# Fitting a minibinder to a rhodanese-like domain

A binder for this site had to meet two kinds of chemistry side by side: a loop and helix tip flanked by arginines, and a helical face bearing alanine, valine, glutamine and methionine. Burying charged or polar groups is costly unless they find partners, whereas nonpolar surfaces call for a close fit. The target was a rhodanese-like domain-containing protein from Marivirga, and the binder was a 76-residue minibinder. All structures and outcomes described here were computed, and none came from an assay.

Target: MPNYKNLTIQEFDQGIKENPEAIILDVRTPSEFASGHLEHAVNAPNISEAISSLDPEKEYFVHCRVGGRSAVTAQYLSMKGFKNINNLNDSIDNTSLKLHKSSVKVA

Starting binder: MEKEEVKKMFRKLADRFERVFKGNEEMGDIGEIAIEAIKKIKEYIKEAEDEEEKEYFKDYLDALIMFRAIVKEEEE

Folding the sequences together gives this model.
Amino acid sequence: MPNYKNLTIQEFDQGIKENPEAIILDVRTPSEFASGHLEHAVNAPNISEAISSLDPEKEYFVHCRVGGRSAVTAQYLSMKGFKNINNLNDSIDNTSLKLHKSSVKVA
Amino acid sequence: MEKEEVKKMFRKLADRFERVFKGNEEMGDIGEIAIEAIKKIKEYIKEAEDEEEKEYFKDYLDALIMFRAIVKEEEE
Repeated sequence: MPNYKNLTIQEFDQGIKENPEAIILDVRTPSEFASGHLEHAVNAPNISEAISSLDPEKEYFVHCRVGGRSAVTAQYLSMKGFKNINNLNDSIDNTSLKLHKSSVKVA
Repeated sequence: MEKEEVKKMFRKLADRFERVFKGNEEMGDIGEIAIEAIKKIKEYIKEAEDEEEKEYFKDYLDALIMFRAIVKEEEE
């Protein structure tokens, strides 16, 4: 009885296109994120640290590599009162959306 | 086969923890069950024959580690 939806990759990609106000949470490691991530995605590898900065009224699209880590995250957010959580129950590698690489900054 | 077994093990743990969080069940041995699931997934990773399957199991291994941290946080 989870309060979040499990989406196919087609539903996930379409939902992101339909709601540009939605928050995309990428709960993979920073290294995974840097090597290729969705446009506007927020990297949140430690959801308990990130949750205080998240708006519980927003729609969320949560993903990791293949859906395991993101399912834990979706459950956690749902338990904390977030009401509009969508988990990608598929590999992000199957996305039709463009992936972007982050630059590594050397200080 | 093994992928579906792993997904089912995770789902059962997650559903049980939600019932505990809502006050409908006691914590009991959720932590021990999660440890046993981690051990089994590590064996699946060792036996995995291709990279896609290995990455699938590794994601769920990390998911269970996250799950245990969340369970421990809620026990406080």

The binder used its first and third helices. Each mutant was made from, and compared with, the best design so far, called the working design.

## The helix tip and the adjoining face

The first mutant was A63H, at a third-helix alanine that rested on target G68 and R69. Predicted affinity dropped sharply, and no reliable bound arrangement emerged. The helices approached closely here, probably leaving no room for an imidazole ring.

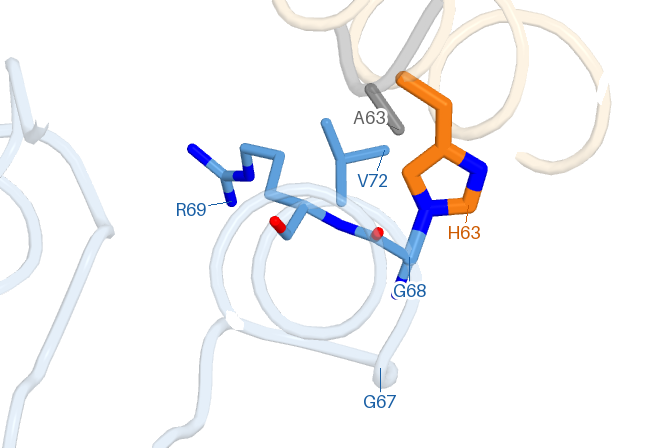
A63H is shown near target G67, G68, R69 and V72, with the old side chain gray, the new one orange and target residues blue. Only one of the repeated predictions is pictured each time, with dashes for its possible hydrogen bonds; a bond that most other predictions lack is treated as absent in the text.

Next came E18I with E73R. Binder E18 had grazed target M1, P2 and Q75, and binder E73 had grazed target S48 and Y76. Predicted affinity stood far below that of the working design. The isoleucine lay against Q75, the arginine found no lasting partner, and binder D59 lost its packing on target R69. Removing two acids may have been unfavorable near a basic site, but their effects could not be separated.

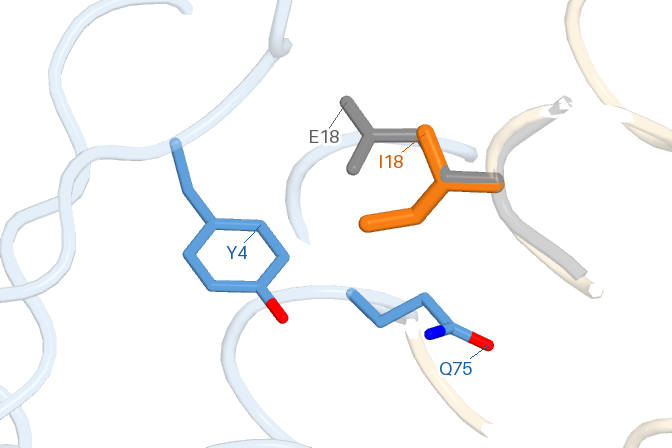
E18I is shown near target Y4 and Q75, with the old binder overlaid on the new pose.

K3L was paired with F10N in the first helix. K3 had no regular target contact, while F10 covered target A71 and V72. Modelled binding was much worse. Neither new residue engaged the target, and binder D59 again lost its packing on R69. Exchanging a ring for a small polar amide probably uncovered the nonpolar patch, although F10N was not tested alone.

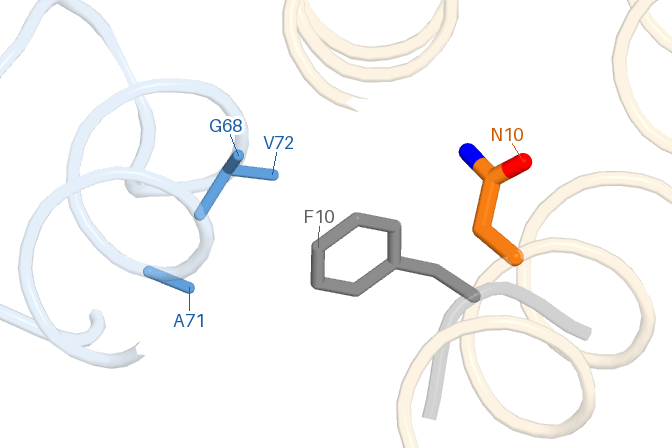
F10N is shown near target G68, A71 and V72.

F17S and R68K replaced a binder ring lying on target M79 and an arginine without a settled target partner. Predicted binding deteriorated. The serine hydrogen-bonded to target Q75, the lysine stayed unengaged, and binder D59 lost contacts with G68 and R69. The new hydrogen bond and some added packing nearby seemed insufficient compensation.

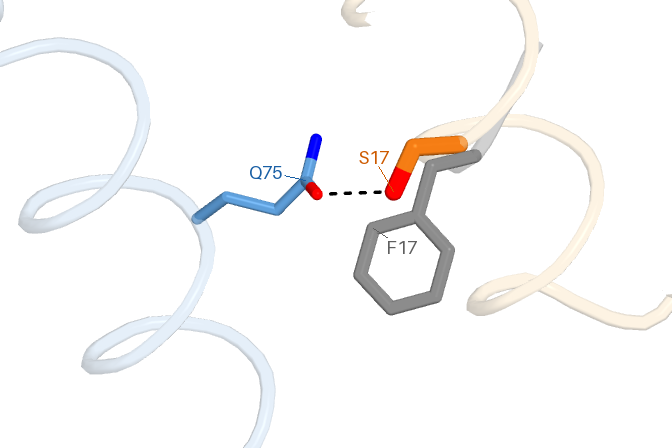
F17S is shown near target Q75, with the old binder overlaid on the new pose.

D59N changed the binder aspartate that hydrogen-bonded to the backbone of target V66, G68 and R69, packed on V66 and R69, and formed a salt bridge with R69. Computed binding worsened greatly. The asparagine kept only the V66 packing. Backbone NH groups at the start of a helix make a good nest for an anion, so the loss of charge, at almost unchanged size, was the likely cause.

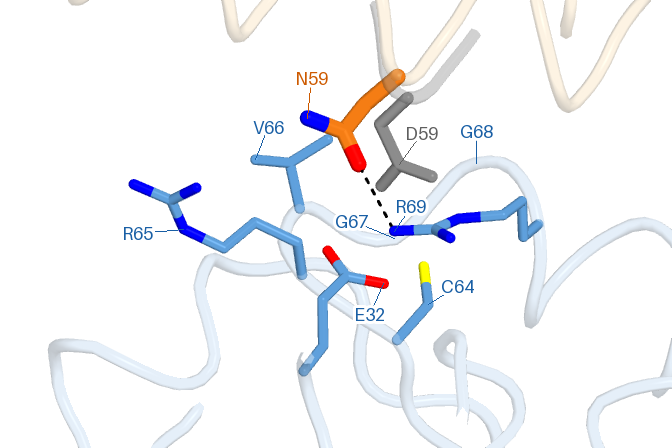
D59N is shown with target E32 and the stretch from C64 to R69.

F67L shrank a binder side chain that only brushed target V72 and Q75. As a result, predicted affinity was gained, and F67L was carried forward. The leucine touched the same residues just as lightly. Elsewhere, binder Y60 gained packing on target V66, while binder E55 lost its salt bridge to R65 and sat near the like-charged target E32. The local contacts did not explain the gain.

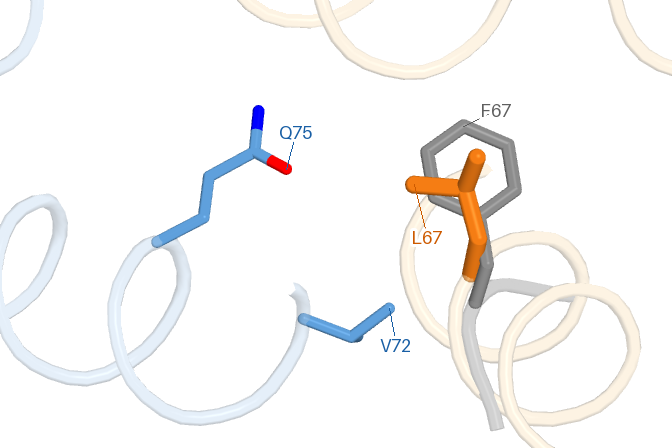
F67L is shown near target V72 and Q75.

## The rim of the nonpolar patch

M66L came with E74D. Binder M66 had spanned target R69 and V72, and E74 by then only skimmed target M79. Predicted affinity went down. The leucine retained V72 alone, the aspartate had no lasting contact, and binder Y60 lost its packing on V66. Methionine's longer, flexible chain may have been better at reaching R69.

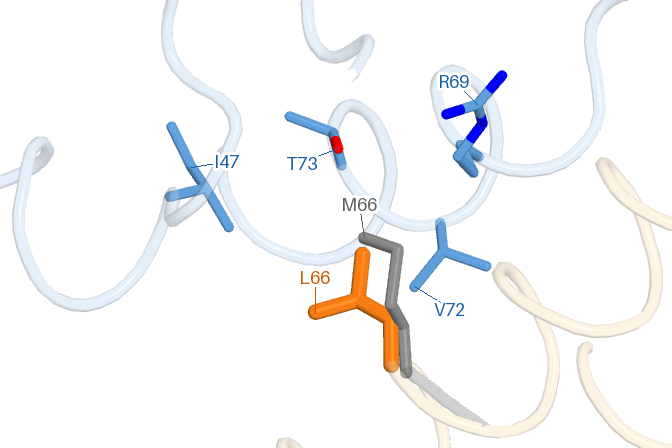
M66L is shown near target I47, R69, V72 and T73.

F21D and M66S replaced the binder residues resting on target M79 and on R69 and V72, respectively. Modelled affinity fell below that of the working design. The aspartate hydrogen-bonded to target Q75 instead of covering M79, and the serine reached only V72. Both gave up nonpolar contact, so either could have contributed.

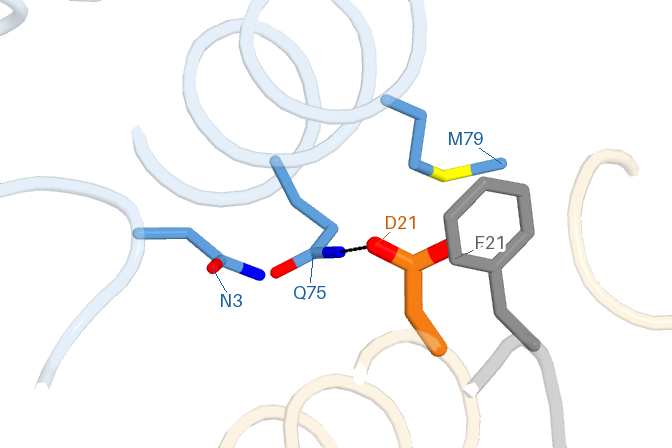
F21D is shown near target N3, Q75 and M79.

## The arginine-flanked loop and its neighbors

K7M was combined with D59H. Binder K7 had lightly touched target N89, while D59 held the G67 and G68 backbone, packed on V66 and R69, and paired with R69's charge. Predicted binding was far worse, and the binder shifted on the target. The methionine made no regular contact. The histidine lay against target R28, T29 and R69 and hydrogen-bonded to R69 and the P45 backbone. As with asparagine, a largely neutral side chain apparently could not substitute for the carboxylate.

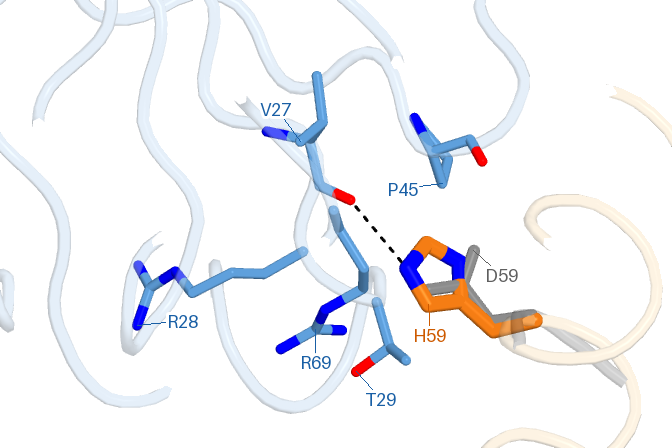
D59H is shown near target V27, R28, T29, P45 and R69, with the old binder overlaid on the new pose.

A63G removed the binder methyl group that sat on target G68. Computed binding deteriorated severely. Glycine made only glancing contact with G68, R69 and V72, and it may also have loosened the helix. Together with A63H, this suggested a space suited to about one methyl group.

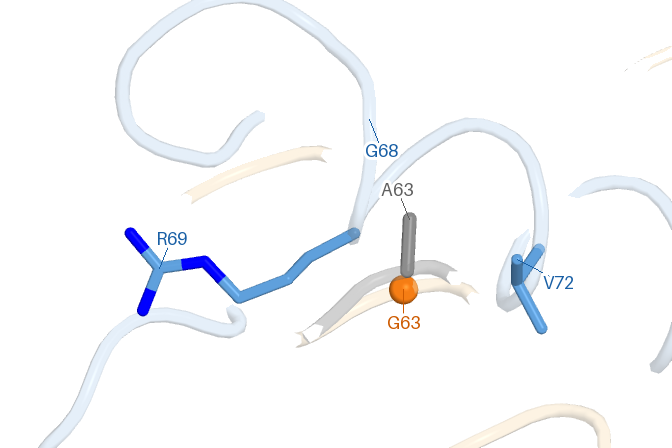
A63G is shown near target G68, R69 and V72.

E55L and Y56D changed adjacent binder residues, the glutamate near target E32 and the tyrosine on target V66. Predicted binding improved, and both replacements joined the working design. The leucine lay along target R65, while the aspartate formed a salt bridge with R65 and still touched V66. The pair plausibly relieved repulsion from E32 while serving both the arginine's hydrocarbon stem and its charged tip, though neither replacement was tested separately.

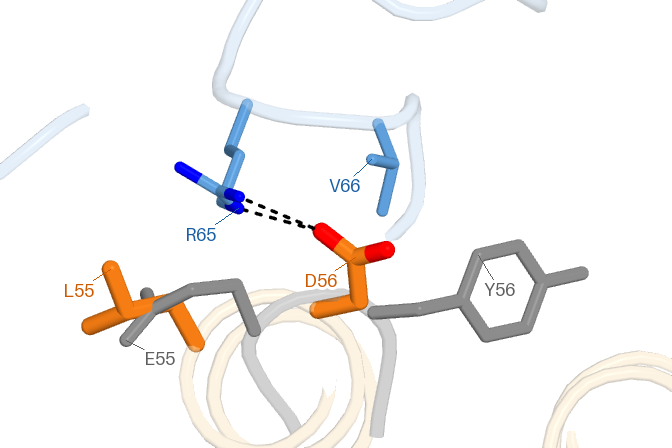
E55L and Y56D are shown near target R65 and V66.

## The face opposite the first helix

F10L altered the binder ring that now covered target G68, A71 and V72. Predicted affinity was lost as a result. Leucine kept G68 and V72 but missed A71, and neighboring contacts rearranged. Nonpolar character alone seemed insufficient, since the broad ring covered more of this shallow surface.

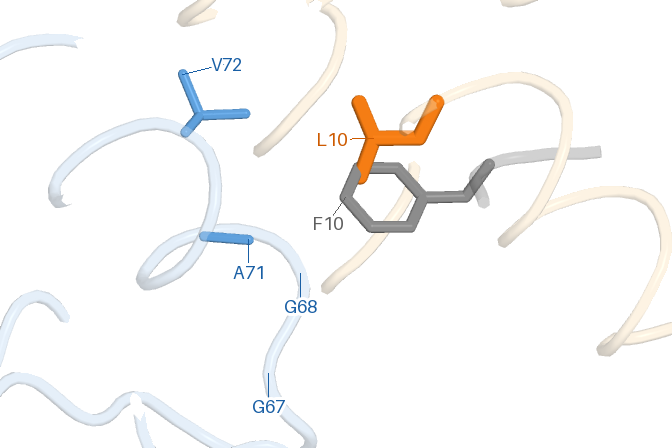
F10L is shown near target G67, G68, A71 and V72.

K3L returned, this time with A14M. Binder K3 still had no regular partner, and A14 made a backbone hydrogen bond with target Q75. Predicted affinity went up, and both replacements were kept. The methionine spread over target A71, V72 and Q75, and binder D59 regained a hydrogen bond to the G68 backbone. The leucine stayed off the interface, making the added methionine packing the likelier, though unproven, explanation.

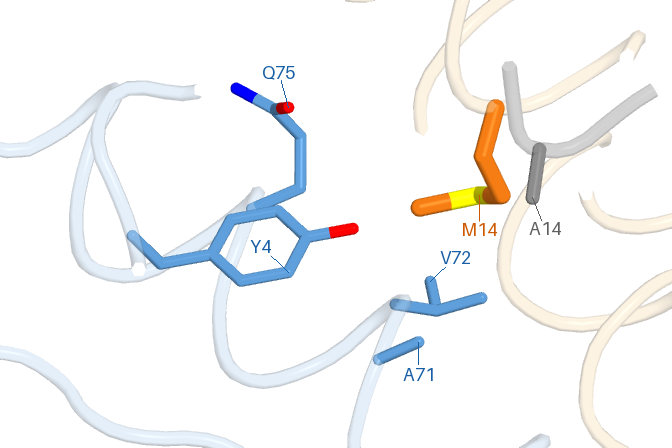
A14M is shown near target Y4, A71, V72 and Q75.

F21H exchanged the binder ring on target M79 for a more polar one. Modelled affinity stood about level with that of the working design, which remained unchanged. Histidine also lay on M79, suggesting that either ring could cover this edge.

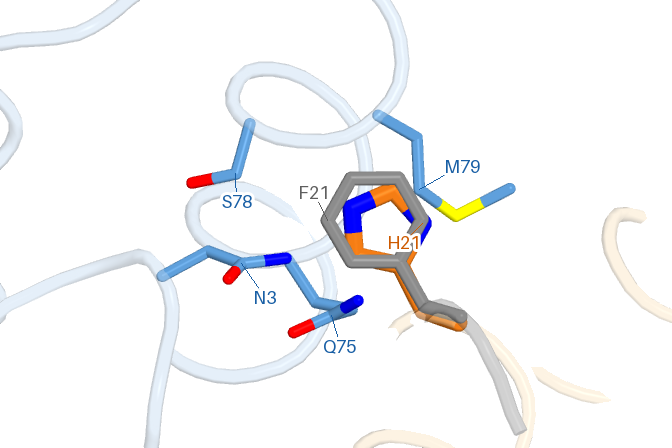
F21H is shown near target N3, Q75, S78 and M79.

E18L replaced a binder glutamate in passing contact with target N3 and Q75. Predicted binding was worse. The leucine touched target P2, but binder F17 lost contact with Q75, I70 with M79, and D59 its hydrogen bond to G68. A contact on the target's N-terminal tail may have come at the expense of the central fit.

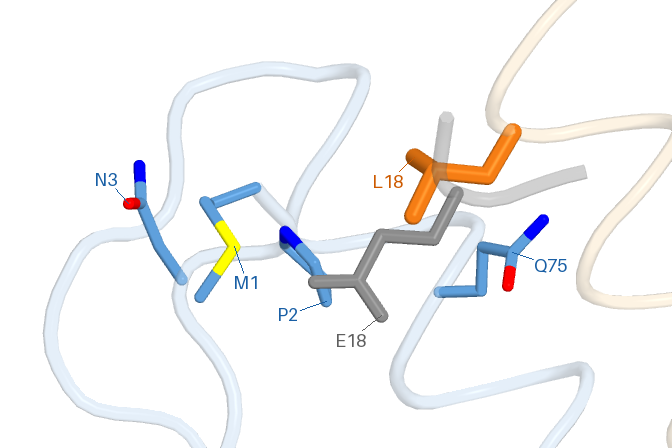
E18L is shown near target M1, P2, N3 and Q75.

E18L was also combined with F17A, removing the binder ring that lay across target Q75 and M79. Computed binding deteriorated relative to the working design. The alanine scarcely reached Q75, the leucine met P2 and Q75, and the same D59 and I70 contacts disappeared. Because E18L was unfavorable alone, the cost of F17A remained uncertain.

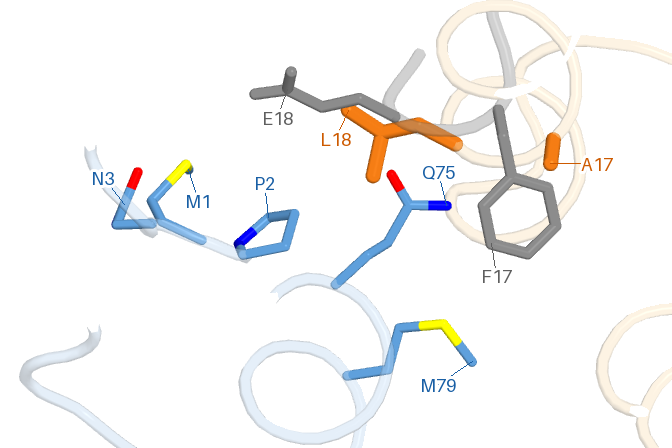
F17A and E18L are shown near target M1, P2, N3, Q75 and M79.

## The interface as a whole

The best design carried K3L, A14M, E55L, Y56D and F67L. It was predicted to bind far better than the starting binder, and its interface was modelled with confidence.

Final binder: MELEEVKKMFRKLMDRFERVFKGNEEMGDIGEIAIEAIKKIKEYIKEAEDEEEKLDFKDYLDALIMLRAIVKEEEE

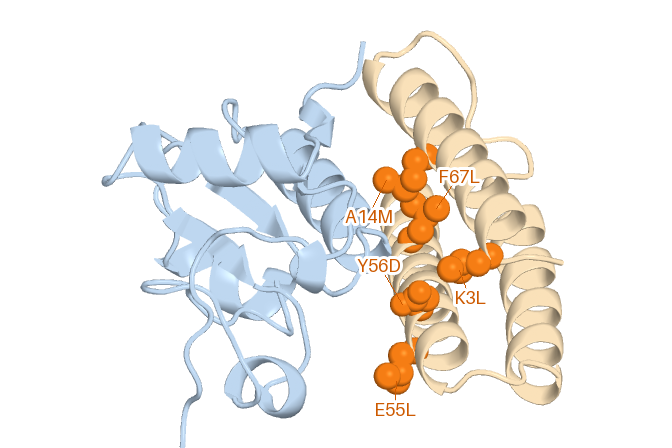
The final complex is shown with the target pale blue, the binder pale orange and side chains differing from the start as orange spheres.

The predictions favored a carboxylate at binder position 59, held by the target's loop backbone and R69, and alanine at 63, against G68. Target R65 suited a nonpolar residue at binder 55 paired with an acid at 56. On the target's A71, V72 and Q75 face, they favored phenylalanine at binder 10 and leucine at 67 and, less certainly, methionines at 14 and 66. Rings at binder 17 and 21 covered target M79, with histidine tolerated at 21.

The predictions argued against neutralizing binder position 59, enlarging or shrinking 63, giving up the ring at 10, or placing a branched nonpolar residue at 18. Mutants that traded a ring for a small polar side chain also fared worse, even when they gained a hydrogen bond.